# Side-chain swaps in a minibinder against the carbon-monoxide dehydrogenase small subunit

Target, the small subunit of a bacterial carbon-monoxide dehydrogenase: MNVRFTVNGRTHRIDVEPRTSLADALRDRLGLTGTTLGCEHGVCGSCTVLVDGTAVRSCLTLAVQAEGADIRTVEGLADGDELHPLQEAFAAEHALQCGFCTPGFLMLLAGALAEEPELDRDERRLDAVLASNLCRCTGYAGIRRAAARAAERMRADGD

Starting design, a helical minibinder of 82 residues: MRRELKKTAMKALAEAQRIIAEGRPFSPAARAAYRVISEILENIQRMSEAEQRREARRLLEALAPVEGYEEQVRLAEEILRQ

Here is the predicted structure of the unmutated complex.
Amino acid sequence: MNVRFTVNGRTHRIDVEPRTSLADALRDRLGLTGTTLGCEHGVCGSCTVLVDGTAVRSCLTLAVQAEGADIRTVEGLADGDELHPLQEAFAAEHALQCGFCTPGFLMLLAGALAEEPELDRDERRLDAVLASNLCRCTGYAGIRRAAARAAERMRADGD
Amino acid sequence: MRRELKKTAMKALAEAQRIIAEGRPFSPAARAAYRVISEILENIQRMSEAEQRREARRLLEALAPVEGYEEQVRLAEEILRQ
Repeated sequence: MNVRFTVNGRTHRIDVEPRTSLADALRDRLGLTGTTLGCEHGVCGSCTVLVDGTAVRSCLTLAVQAEGADIRTVEGLADGDELHPLQEAFAAEHALQCGFCTPGFLMLLAGALAEEPELDRDERRLDAVLASNLCRCTGYAGIRRAAARAAERMRADGD
Repeated sequence: MRRELKKTAMKALAEAQRIIAEGRPFSPAARAAYRVISEILENIQRMSEAEQRREARRLLEALAPVEGYEEQVRLAEEILRQ
């Protein structure tokens, strides 16, 4: 089947089998390997990307289900040479230990903070969002601090 | 209508993925809901406005008996009120 979608601002048309996952399409057809495949059963969340602003597990999303969507992956998070506030915050709070889970958390938080700019001020809500993804390397404390740092930066920059 | 239905179905897909992540088997109702979600997303670009309305109703009916889709049910209801 032929599918058309936009990834990180560039439109792609690719031929896929009906059961091709979005993760496989991004990695194998488009060369975007920043989307990590940890378990491929949806458990860990490392494959998280944004589809029209919604955080989804790309390994459990079919490429045909993303037809016509605007997709964002970790490769598209930076704006040219300028890192996203989340990328800077993860580095500053040492949330980047193994790197395996980091792309998924970056995309999860990018989507969540875009919809809820005050997310970091409701600890229970932030923890519920972070619980979507597993972290095996850093623990959630560093990721939680990075989310708060990024949220403050993003609110200041948007104002 | 198309954009709202697509967004609602994508949010429902994300919720279904969280159920999978929890390791719970799909009930028959949850499996039926997943099928409806998938069919909408695969066909949404080709749906007429009348088809979009029917599919929004179909989505609402499929999601309503399954725990966890309360937001998506409300969004589908809003679509149908248009």

The site combined target strand residues Val51 and Thr54 to Arg57, the loop at Leu60 to Leu62, and a short helix at Val64 to Ala66 leading into Glu67 and Gly68. The target's Asp52 and Glu115 added negative charge. The binder's first helix ran across the strands, while its second lay against target Val64 and Gln65.

Each effect was judged from a predicted complex, so structures and outcomes alike were computed, not measured. Every trial altered the incumbent, the best design up to that point, and was compared with it. All swaps were in the binder.

## 1. Leu41Ile and Gln45Thr

Leu41, in the second helix, packed against the target's Gln65, and Gln45, in the following loop, rested on target Glu67. Swapping both brought a predicted loss, and the starting design remained the incumbent.

The variant could not be placed reliably on the target. Both new side chains branch at the beta carbon, close to the backbone, which may have spoiled the local fit, but their effects could not be separated.

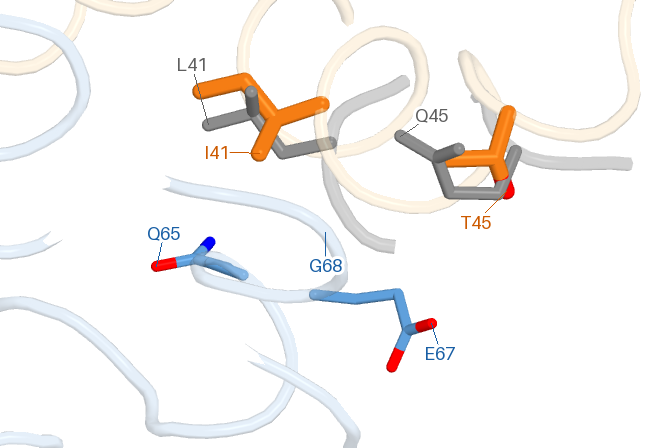
Leu41Ile and Gln45Thr near target Gln65, Glu67 and Gly68, with old side chains in gray, new ones in orange and target residues in blue. Here and below, any dashes link polar atoms that lie close in one sampled model; the discussion ignores those that don't recur across predictions.

## 2. Lys6Gln and Glu22Gln

Lys6, in the first helix, formed a salt bridge with target Asp52 and hydrogen bonds to the backbone of Glu67 and Gly68. Glu22 had no steady contact with the target. The result was a large predicted gain, and both swaps were carried forward.

Gln6 kept only the bond to the Glu67 backbone, Gln22 stayed clear of the target, and binder Gln45 gained its own bond to that backbone. A neutral amide may suit this loop better than lysine, although neither swap was tried alone.

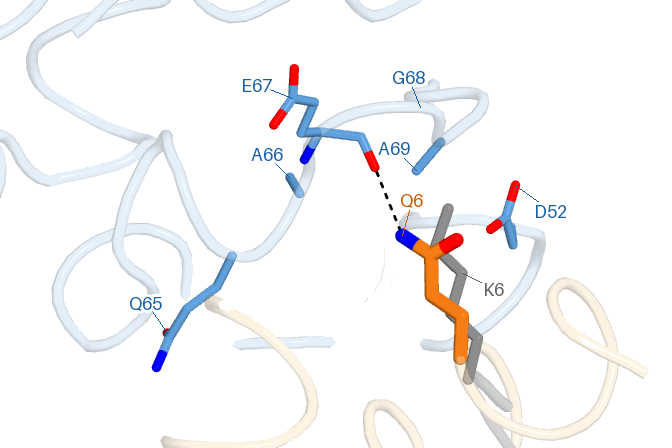
Lys6Gln beside target Asp52 and the stretch from Gln65 to Ala69.

## 3. Glu42Tyr and Gln45Met

Glu42, in the second helix, grazed target Leu62, Val64 and Gln65, while Gln45 packed on Glu67 and hydrogen-bonded to its backbone. This pair was expected to hurt badly and was dropped.

No dependable binding arrangement emerged. Tyrosine added a bulky ring and methionine removed a hydrogen-bonding group, and this trial alone could not say which mattered.

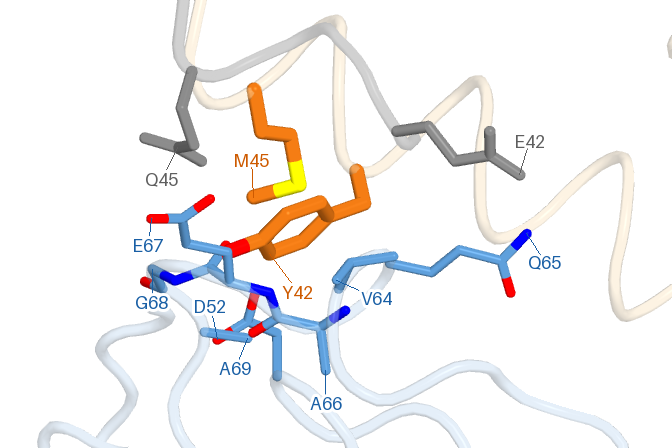
Glu42Tyr and Gln45Met, overlaid on the incumbent's pose, with target Asp52 and Val64 to Ala69.

## 4. Phe26Met, Val36Ala, Gln45Met and Ala76Leu

Of these residues, only Gln45 held steadily to the target, at Glu67. Phe26 sat in a loop, Val36 in the second helix and Ala76 in the fourth. Together the swaps gave a predicted gain, and all four entered the incumbent.

Met45 still packed on Glu67, without the hydrogen bond, and the other three made no lasting target contact. Binder Ser38 gained a backbone hydrogen bond with target Gln65, and Glu42 now packed on Leu62 and Gln65. Repacking within the binder may have seated the second helix better, though no single swap could be credited.

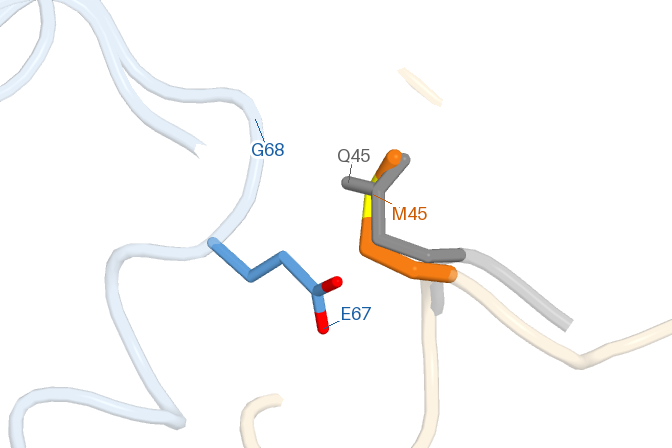
Gln45Met next to target Glu67 and Gly68.

## 5. Glu42Tyr

Glu42, now lying against the target's Leu62 and Gln65, was swapped on its own. A large predicted loss followed, leaving the incumbent in place.

The variant's position on the target was uncertain. A rigid aromatic ring probably fitted poorly where the slim, flexible glutamate had lain. This also made tyrosine the likelier cause of the loss in trial 3.

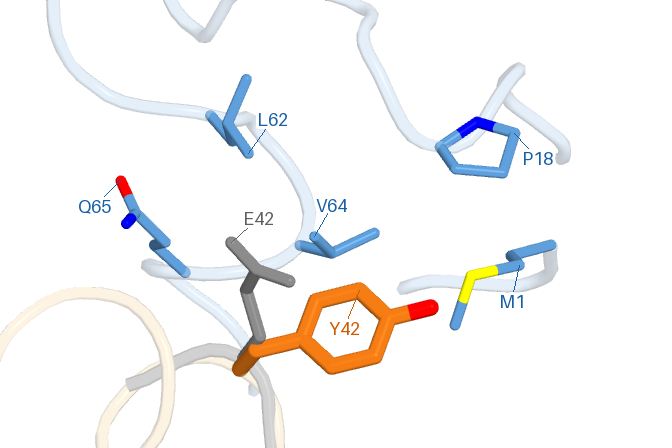
Glu42Tyr among target Met1, Pro18, Leu62, Val64 and Gln65.

## 6. Leu41Val

This swap shortened the side chain that packed on target Gln65 while keeping it hydrophobic. It was expected to hurt a great deal and was not kept.

The prediction settled on no convincing complex. Valine has less reach than leucine and, like the isoleucine of trial 1, is beta-branched and less comfortable in a helix. Hydrophobicity alone was apparently not enough here.

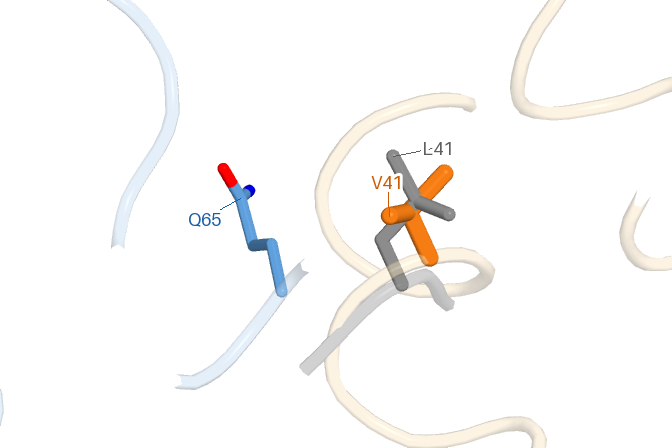
Leu41Val facing target Gln65.

## 7. Lys11Asn and Arg18His

In the first helix, Lys11 made a salt bridge with target Glu115, and Arg18 brushed Ala55, Arg57 and Ser132. The predicted loss was large, and the incumbent stood.

The binder no longer had a well-defined position. Asparagine is short and uncharged, so it could not reproduce the salt bridge. That was a plausible cause, but the histidine may have contributed.

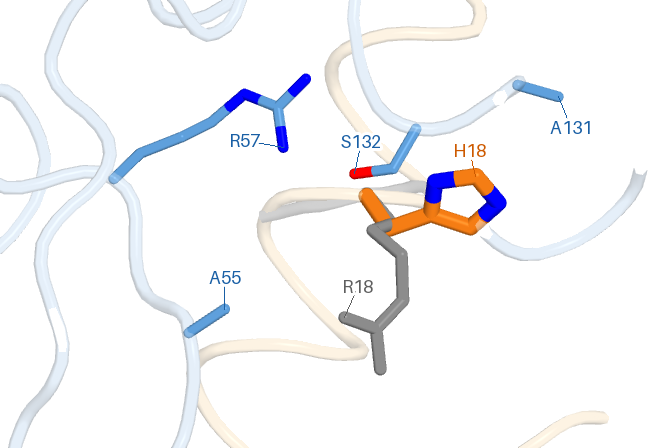
Arg18His, superimposed on the incumbent's pose, near target Ala55, Arg57, Ala131 and Ser132.

## 8. Gln6Asn, Met10Gln, Arg18Ser and Glu42Gln

Gln6 bonded to the backbone of target Glu67, and Met10 packed on Val51 and Val56. Arg18 lightly touched Ala55, Arg57 and Ser132, while Glu42 lay on Leu62 and Gln65. The combination was discarded after a heavy predicted loss.

No trustworthy pose was found. Putting a polar amide against two valines and shortening the hydrogen-bond donor at position 6 could each have been costly, but the cause was not isolated.

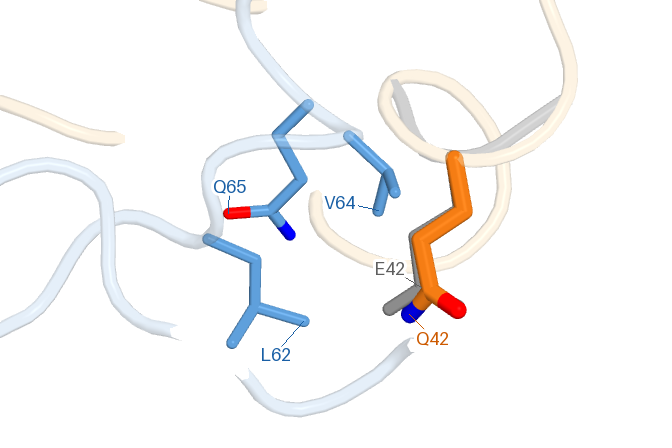
Glu42Gln, set onto the incumbent's pose, with target Leu62, Val64 and Gln65.

## 9. Arg31Glu

Arg31, in the second helix, made no steady contact with the target. Reversing its charge was expected to help, and the variant became the incumbent.

Glu31 did not engage the target either, so the contacts did not explain the gain. An effect on the binder's own helix or charge balance was possible.

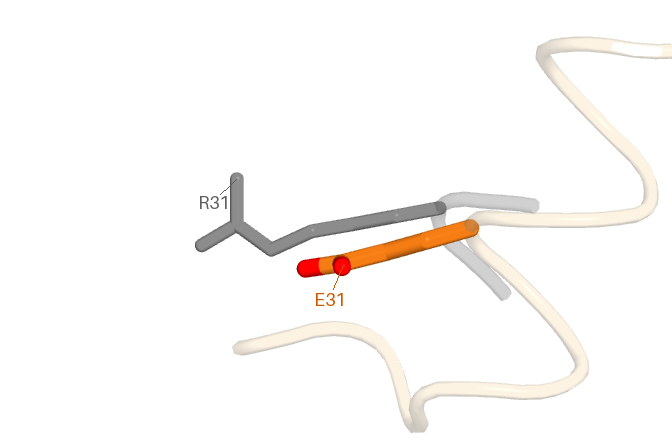
Arg31Glu, with no target residue close enough to be drawn.

## 10. Leu41Met

Here the leucine against target Gln65 gave way to a longer, unbranched hydrophobic side chain. The swap produced a large predicted loss, so leucine stayed.

Met41 still packed on Gln65, but binder Ser38 and Glu42 lost their contacts with that residue, and binder Leu13 came off target Thr61. Taken with the valine result, this suggested that leucine's particular shape helped hold the surrounding interface in register.

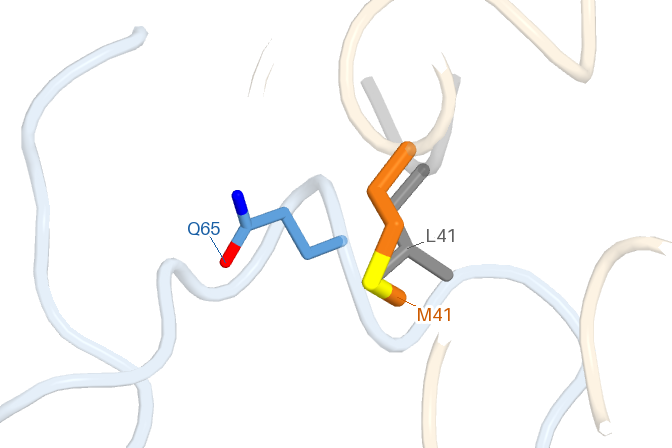
Leu41Met alongside target Gln65.

## 11. Arg3Gln, Gln6Asn, Tyr34Asp and Ser38Thr

Arg3 formed a salt bridge with target Asp52 and bonded to the Gly68 backbone, next to Gln6 on the Glu67 backbone. In the second helix, Tyr34 just reached target Leu60, and Ser38 had its backbone hydrogen bond with Gln65. These swaps were expected to hurt severely, and none was retained.

The complex could not be modelled with confidence. Removing the charge at position 3 while shortening position 6 may have loosened the start of the first helix, though the other two swaps could also have mattered.

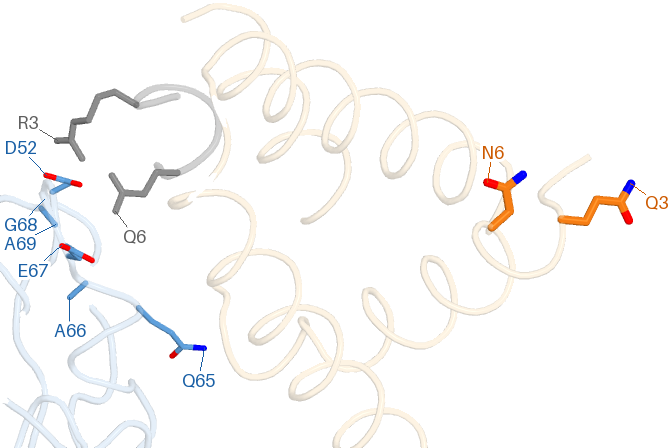
Arg3Gln and Gln6Asn, overlaid on the incumbent's pose, near target Asp52 and Gln65 to Ala69.

## 12. Lys11Arg, Ala14Ile, Arg18Leu and Leu41Trp

Lys11 paired with target Glu115, and Leu41 packed on Gln65. Ala14 skimmed target Thr54, Ala55 and Val56, and Arg18 skimmed Arg57 and Ser132. Again the predicted loss was large, and the incumbent was unchanged.

The variant had no reliable placement. Arginine preserved the charge at position 11, but isoleucine and tryptophan added bulk facing the target. Crowding was a reasonable guess that the combined swaps could not confirm.

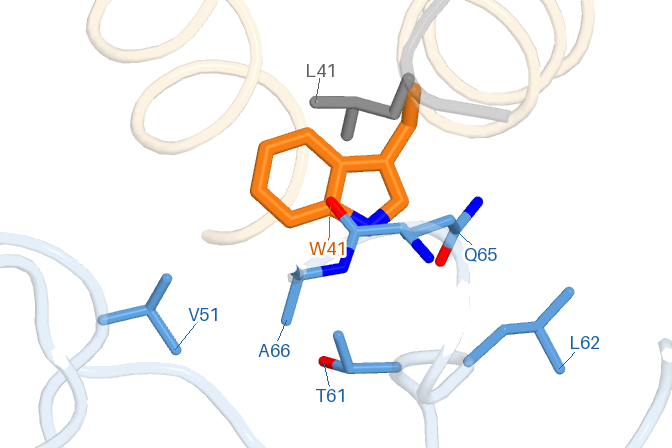
Leu41Trp, superimposed on the incumbent's pose, with target Val51, Thr61, Leu62, Gln65 and Ala66.

## 13. Glu42Tyr and Glu55Asp

Glu42 packed on target Leu62 and Gln65, whereas Glu55, in the third helix, had no lasting target contact. The pair came out as a steep predicted loss and was set aside.

As with the earlier Tyr42 variants, the binding arrangement was unresolved. Tyrosine had been enough to do this in trial 5, so little could be learned about Asp55.

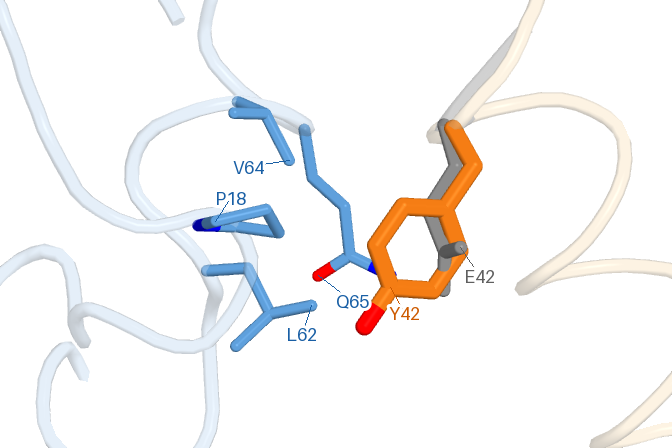
Glu42Tyr, set onto the incumbent's pose, near target Pro18, Leu62, Val64 and Gln65.

## 14. Arg46Tyr

Arg46, in the loop after the second helix, made only glancing contact with the target's Met1. Tyrosine there was expected to hurt, and arginine was kept.

Tyr46 had no steady target contact. So small a difference in contacts hardly explained the loss, which may instead have reflected the missing charge or a change in the loop.

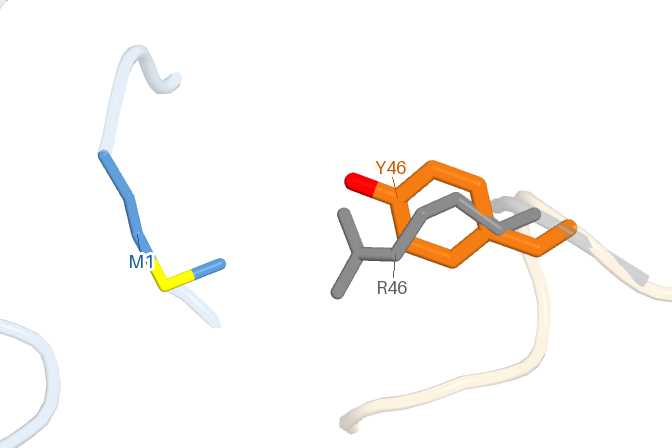
Arg46Tyr near target Met1.

## 15. Gln6Asn and Met10Phe

Gln6 hydrogen-bonded to the backbone of target Glu67, and Met10, one turn along the helix, spanned Val51 and Val56. Changing both led to a large predicted loss, and the incumbent held.

Asn6 lost the bond and only grazed target Asp52, while Phe10 packed on Val51 alone. Binder Arg3 lost its links to Asp52 and Gly68, and Lys7 stopped packing on Asp52. The shorter amide, the rigid ring or both had probably displaced this end of the helix.

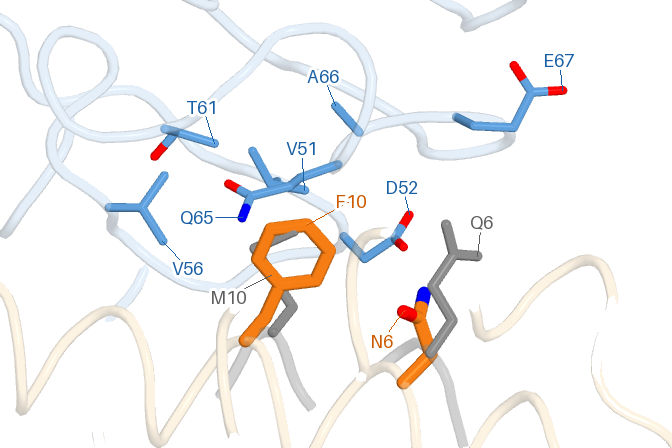
Gln6Asn and Met10Phe with target Val51, Asp52, Val56, Thr61 and Gln65 to Glu67.

## The resulting design

The best design overall came from trial 9: MRRELQKTAMKALAEAQRIIAQGRPMSPAAEAAYRAISEILENIMRMSEAEQRREARRLLEALAPVEGYEEQVRLLEEILRQ

It carried Lys6Gln, Glu22Gln, Phe26Met, Arg31Glu, Val36Ala, Gln45Met and Ala76Leu. It had a confidently modelled interface and represented a large predicted gain over the start. Of the swapped residues, only Gln6 and Met45 touched the target steadily.

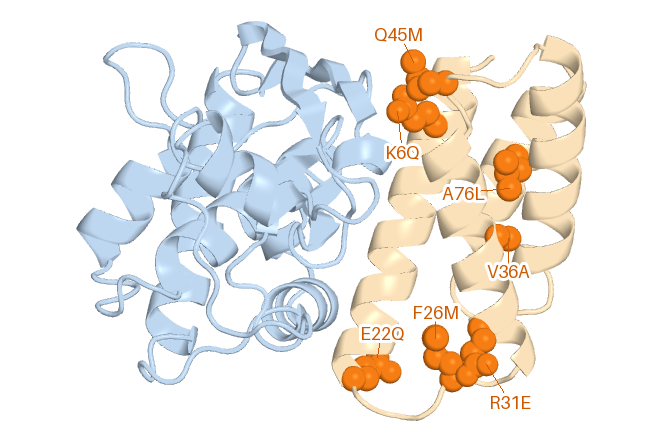
The final complex, with the target in pale blue, the binder in pale orange and side chains that differ from the start as orange spheres.

## What the predictions favor at this site

Along the binder's first helix, the predictions favor positive charges at Arg3 and Lys11, facing target Asp52 and Glu115. They also favor an amide long enough to reach the Glu67 backbone at Gln6, and a flexible hydrophobic side chain across Val51 and Val56 at Met10. These preferences rest on combined swaps. Binder Gln17 was never varied, but it bonded to target Thr61 and the backbone of Arg57 and Leu60, with Leu13 packing on Thr61 nearby.

The clearest evidence concerns the second helix, where the predictions favor leucine at position 41 against target Gln65, and glutamate over tyrosine at position 42 against Leu62 and Gln65. Binder Ser38 and Met45 complete this patch at Gln65 and Glu67.

The swaps to avoid are Leu41Val, Leu41Met, Glu42Tyr and Arg46Tyr, each expected to hurt on its own. Asn6 is also suspect, having appeared only in variants with large predicted losses. Positions away from the interface deserve attention, as Arg31Glu showed, and one untested concern is the like-charge approach of binder Glu71 to target Glu115.